Mutating a Minibinder Against a Flavobacteriales HPt Domain

The target is an HPt (histidine phosphotransfer) domain-containing protein from Flavobacteriales. Its binding site is largely helical, with a hydrophobic patch beside an acidic loop. All structures and binding outcomes described here are computed, and none has been checked by experiment.

Target sequence: MNVQVSFAQYDALFGDDPGTYLEFLTKLEASLWSAKRRLGDALLLGEGQVVSDVRHALKPTLQMLGASPLVDLLFSPVHPGAEADVKSQFDQAMDLVLAAVEAKKINVE

Starting sequence of the 90-residue binder: SPLTDEELLERAGEIIVRLADVRRKAKRAPTAEEVREALEEGERLHDGAREIRRILEERGALPKFESLFMLVEFLFGRIKEIAEERLAAM

Backbone model:
């Protein structure tokens, strides 16, 4: 899966202030890690309401990053018995997003 | 007629852009009076965004937009920090 992210929208908000931008990206990174863990755990435990809550919380952030394929994956149906496969695909995609955020933090520094 | 969720989202997005402009103004204002004016503008924008958040919450729509309101709070918090630091130094 190719996950491409764009920081153009966040550049428009914070690009003039590297210190503020770095602080925001650090909070964004923490939020994405938390969501990855929560969604993965909920998928394996069959906690449908938690899955729904995390999906909705992540969607606007992924949309701001222009990560449409990951949004599509996030809202894909989870058939019985496919939970681990869905989690694995989501984890791989989220790791790519998190790597992109880390690379952006280095560039903003 | 009442604004749709999409129209409220558009207004929240406009507020975010304006909050970013206010942050820049608070940082660059040459006088204490202008810093205070920027802070007051940020407060009005923050109040407007919180009203939109309240409406979406009443409609059960809030989870879809929570990260936008995180961004609102982050920007407004930064405006307050900048204004407080600068006013204390002036």

On the binder's helix 1, Ile16 and Ala20 rest against target Leu13, while Arg23 and Arg24 engage the loop bearing target Asp16 and Asp17. On helix 3, Met70, Leu71, Phe74 and Leu75 cover the patch around target Phe14 and Phe24, and Arg78 meets target Thr20. Each design carries one new binder mutation and is compared with the reference, the best design so far, which is initially the starting sequence.

1. For binding to the target, R28H in helix 1 is predicted to be neutral. Arginine and histidine both merely graze target Asp16, so there is probably little interaction to lose. The reference is unchanged.

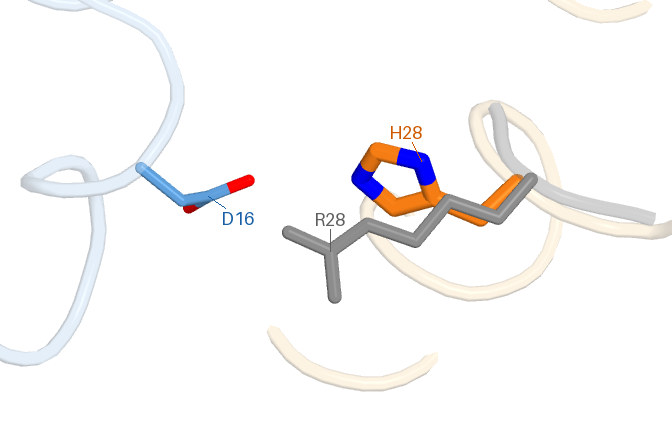
R28H near target Asp16, with the old side chain in gray, the new one in orange and the target in blue. In every panel, a dashed line is a polar contact in that particular model; the discussion ignores those that don't recur across predictions.

2. According to the prediction, R78L in helix 3 makes the binder far worse at holding the target. Arg78 lies against target Thr20 and hydrogen-bonds to it, which a leucine side chain cannot do. The mutant yields no reliable bound arrangement, so its contacts cannot be read, but a long polar residue may help to fix this end of the helix. Arg78 stays.

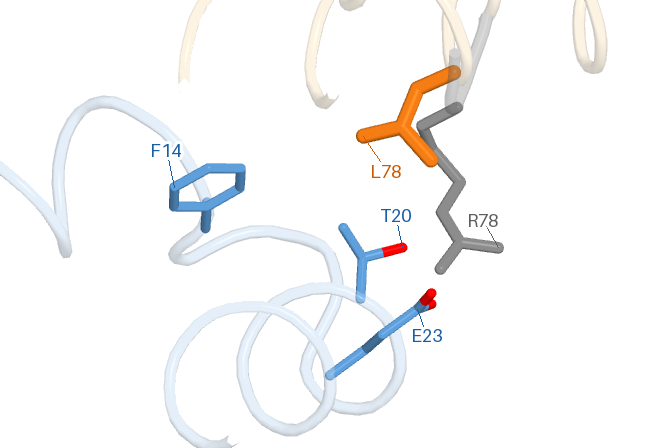
R78L with target Phe14, Thr20 and Glu23.

3. The binder with M70L in helix 3 should bind less avidly than the reference, as modelled. Met70 touches target Phe24, whereas leucine makes no consistent contact. Both are hydrophobic, so the difference probably lies in the reach and flexibility of the unbranched methionine, which is retained.

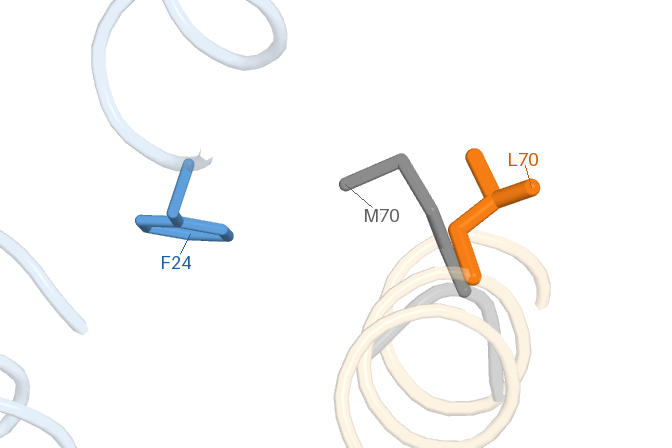
M70L beside target Phe24.

4. S67E in helix 3 is computed to be detrimental to binding. Serine only brushes target Ala57, Pro60 and Thr61. Glutamate finds a hydrogen bond to target Ser31, and binder Pro63 gains a backbone hydrogen bond with target Ala57, but binder Leu71 loses target Met64. The larger, charged side chain may shift the helix at the expense of hydrophobic packing. It is not carried forward.

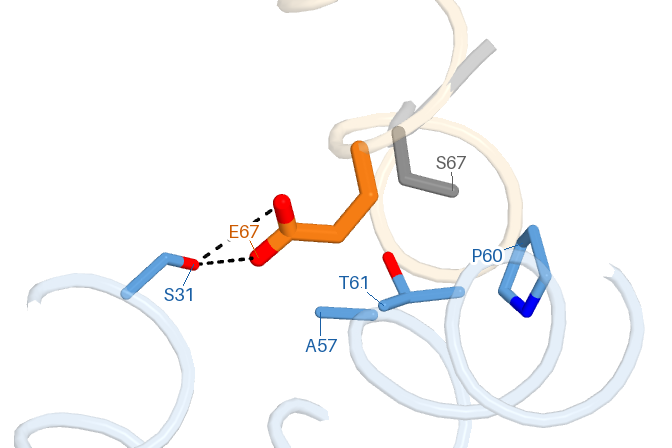
S67E among target Ser31, Ala57, Pro60 and Thr61.

5. F74D in helix 3 leaves the binder much less able to hold the target, according to the prediction. The phenylalanine ring spans target Phe14, Thr20, Glu23, Phe24 and Lys27. Aspartate reaches only the lysine, forming a salt bridge, and binder Leu71 again loses target Met64. One ion pair seems poor compensation for the uncovered surface, especially with a negative charge now near target Glu23. Phe74 is kept.

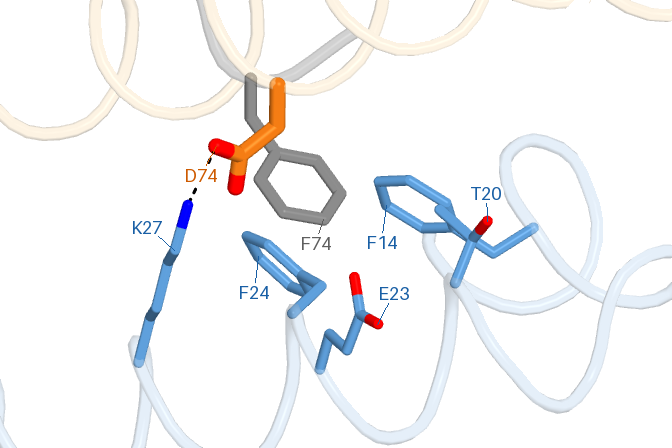
F74D with target Phe14, Thr20, Glu23, Phe24 and Lys27.

6. The binder with K64T in helix 3 is expected to bind far more avidly than the reference. Lysine and threonine alike make only glancing contact with target His56 and Pro60, so the contacts do not explain the gain. Removing a long, positively charged side chain may let the helix settle better, though this is conjecture. The K64T design becomes the reference.

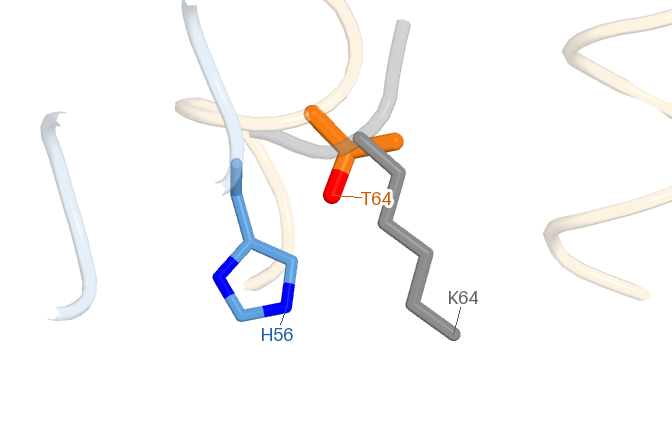
K64T beside target His56.

7. For binding, L71T in helix 3 is predicted to be strongly detrimental. Leucine contacts target Leu13, Phe14, Phe24 and Met64, while the smaller, polar threonine keeps only the two phenylalanines. Binder Arg78 gains contact with target Asp17, but binder Arg23 loses its salt bridge to that residue and binder Arg24 lets go of target Asp16. Underfilling the hydrophobic patch appears to unsettle helix 1 as well. Leu71 remains.

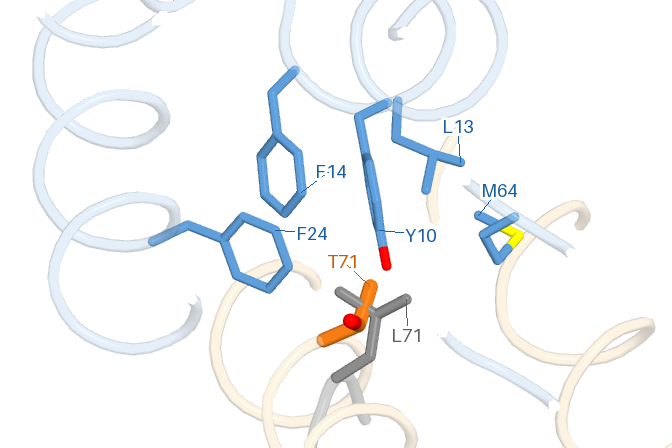
L71T with target Tyr10, Leu13, Phe14, Phe24 and Met64.

8. According to the prediction, F69E in helix 3 makes the binder better at holding the target. Neither side chain touches the target consistently, so the effect is presumably indirect. Binder Glu66 gains a salt bridge with target Arg38, binder Met70 reaches target Ser31, and binder Leu71 exchanges target Leu13 for Tyr10. These changes suggest a small adjustment in how the helix sits. K64T/F69E is the new reference.

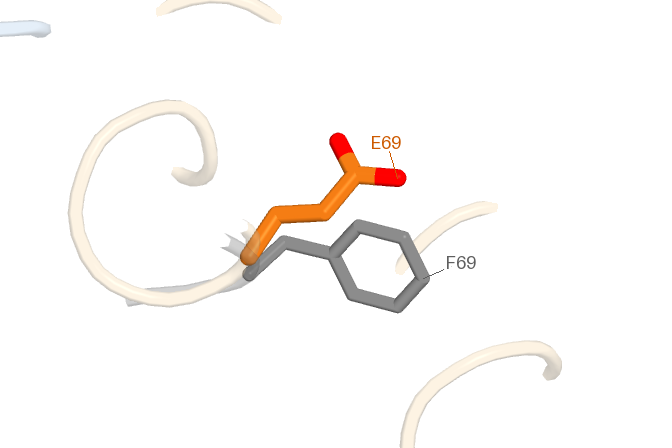
F69E, with no target residue close enough to be drawn.

9. With F74Q in helix 3, the modelled binder should bind about as avidly as the reference. Glutamine still lies against target Phe14, Thr20 and Phe24, and it hydrogen-bonds to target Glu23 and Lys27, where the ring simply packed. Elsewhere, binder Arg78 gains a salt bridge to target Asp17, while binder Lys27 loses one to that residue, binder Glu66 loses target Arg38, and binder Arg24 loses a hydrogen bond to the target Leu13 backbone. Set beside aspartate, glutamine suggests that this position needs an uncharged side chain of sufficient reach, not necessarily an aromatic one. With no clear gain, Phe74 stays.

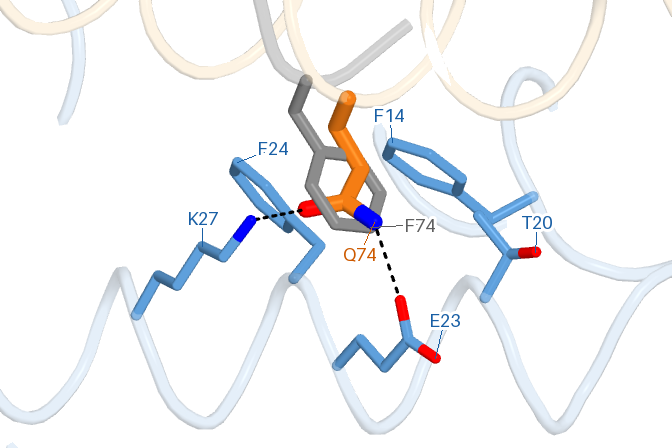
F74Q with target Phe14, Thr20, Glu23, Phe24 and Lys27.

10. P63V in helix 3 is computed to be neutral for binding. Valine sits against target Asp53 just as proline does, suggesting that either compact, nonpolar residue suffices. The reference stands.

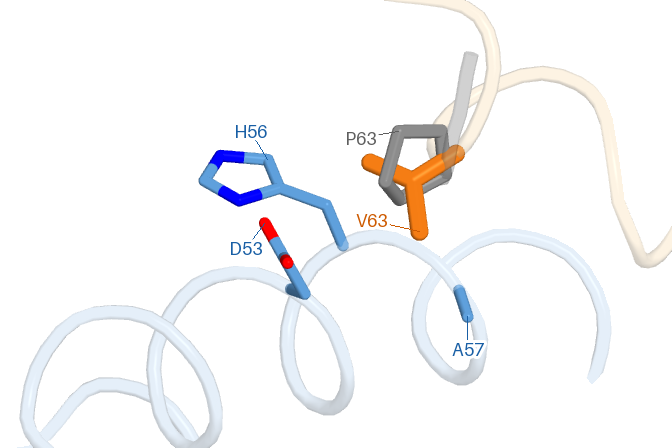
P63V near target Asp53, His56 and Ala57.

11. The prediction has L71P in helix 3 making the binder worse at holding the target. In the current reference, leucine contacts target Tyr10, Phe14, Phe24 and Met64. Proline retains only Phe24, and the neighboring binder Met70 loses target Ser31. Like threonine, proline is probably too short to fill the patch, and its lack of a backbone NH may also distort the helix. The mutation is discarded.

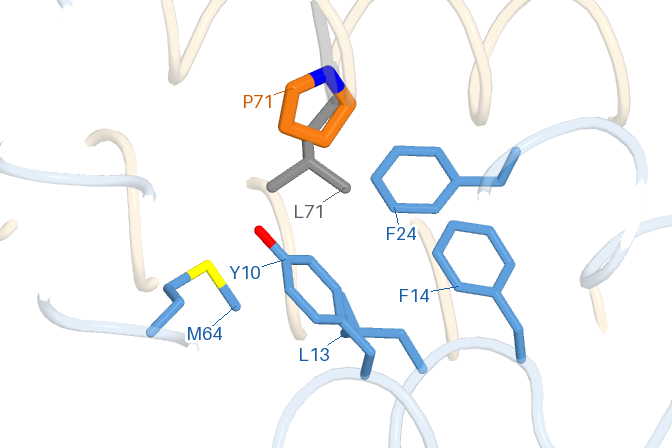
L71P with target Tyr10, Leu13, Phe14, Phe24 and Met64.

12. The binder with R23I in helix 1 is expected to bind much less avidly than the reference. Arg23 hydrogen-bonds to the backbone of target Leu13 and forms salt bridges with target Asp16 and Asp17. Isoleucine has neither charge nor a side-chain donor, and it makes no lasting contact. Binder Arg78 switches its salt bridge from target Glu23 to Asp17, apparently without making up the loss. Arg23 is retained.

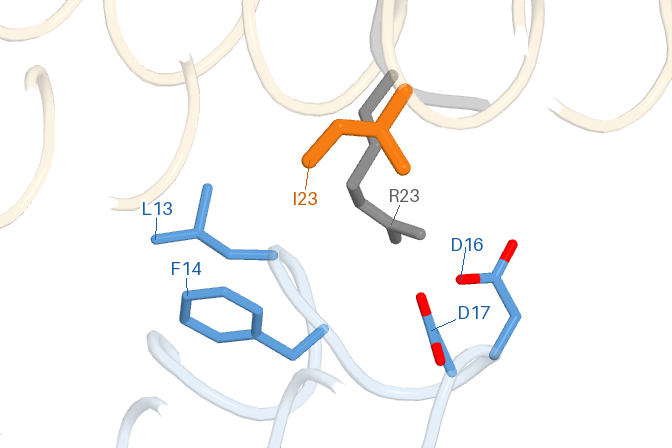
R23I with target Leu13, Phe14, Asp16 and Asp17.

13. For binding to the target, V17A in helix 1 is predicted to be neutral. Both residues scarcely reach target Leu13, so the two methyl groups removed probably contribute little. Binder Met70 loses contact with target Lys27 at no evident cost. The reference is unchanged.

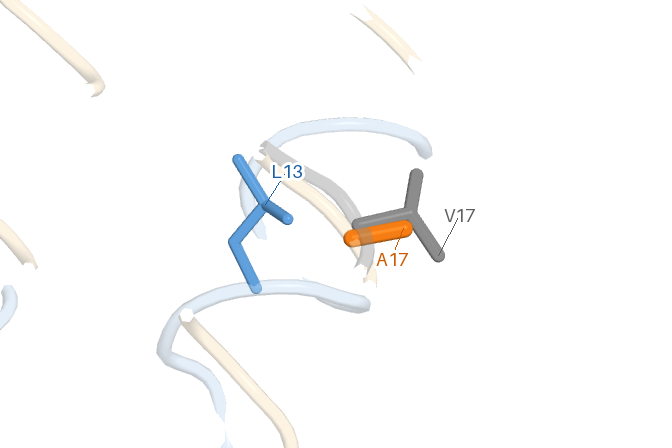
V17A near target Leu13.

14. According to the prediction, A20Q in helix 1 makes the binder far worse at holding the target. Glutamine preserves alanine's contact with target Leu13 and adds a hydrogen bond to its backbone. Binder Leu71 also regains that leucine, and binder Arg78 pairs with target Asp17. However, binder Arg24 loses its hydrogen bonds to the backbone of target Ala12 and Leu13, along with its packing against Asp16. The bulkier residue seems to crowd the arginine out, so Ala20 is kept.

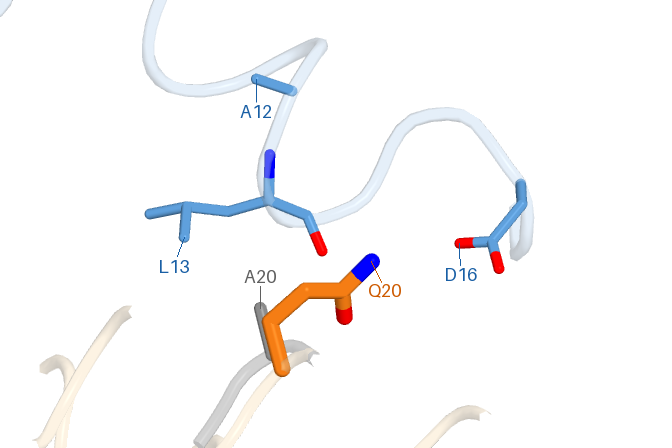
A20Q with target Ala12, Leu13 and Asp16.

15. As modelled, the binder with K27N in helix 1 should bind about as avidly as the reference. Asparagine gives up the lysine's salt bridges to target Asp16 and Asp17 and makes no regular contact. Binder Met70 also loses target Lys27, and binder Arg78 loses its salt bridge to target Glu23. The contacts do not explain this tolerance, although the nearby binder arginines may already satisfy the acidic loop. The mutation is not adopted.

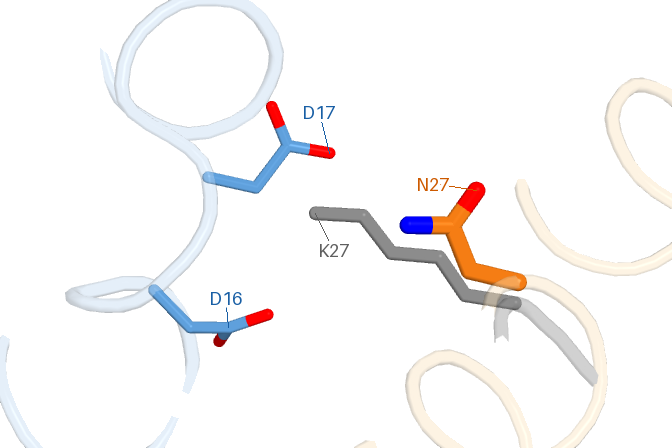
K27N near target Asp16 and Asp17.

16. I16V in helix 1 is computed to be neutral for binding. Valine, one carbon smaller, still rests against target Leu13, which seems sufficient even though binder Leu68 loses contact with target Pro60. Ile16 stays.

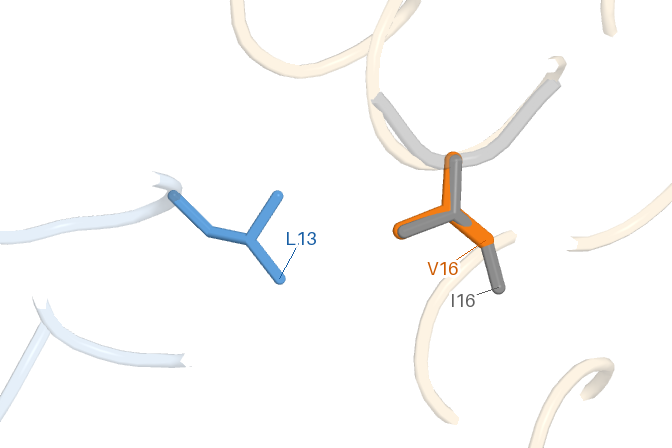
I16V beside target Leu13.

The best design overall is K64T/F69E. It is predicted to bind far better than the starting design, and its interface is modelled with confidence.

Final sequence: SPLTDEELLERAGEIIVRLADVRRKAKRAPTAEEVREALEEGERLHDGAREIRRILEERGALPTFESLEMLVEFLFGRIKEIAEERLAAM

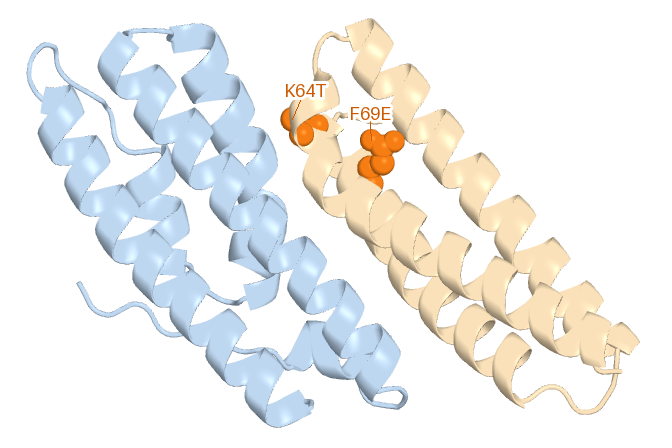
The final complex, with the target in pale blue, the binder in pale orange and the changed side chains, Thr64 and Glu69, as orange spheres.

For this target, the predictions favor a helix 3 that fills the hydrophobic patch around target Phe14 and Phe24. That calls for a flexible methionine at binder position 70, a full-sized aliphatic side chain such as leucine at 71, and phenylalanine or glutamine at 74. Arginine is preferred to leucine at 78, where it meets target Thr20 and Glu23. On helix 1, they favor arginine at 23 to engage target Asp16 and Asp17, and a small residue at 20 that leaves room for binder Arg24 to reach the target backbone.

Threonine at binder position 64 and glutamate at 69 are also favored, perhaps for how they seat the helix. In the final model, binder Thr64 rests against target His56, binder Ser67 hydrogen-bonds to target Ala57 and Thr61, and binder Glu66 pairs with target Arg38. Binder positions 16, 17, 27, 28 and 63 tolerate the substitutions tried.

The predictions argue against shortening the side chain at 71, placing glutamate at 67 or aspartate at 74, adding bulk at 20, and replacing the arginine at 23 or 78 with a hydrophobic residue. A new hydrogen bond or salt bridge is no assurance of better predicted binding when it costs existing contacts.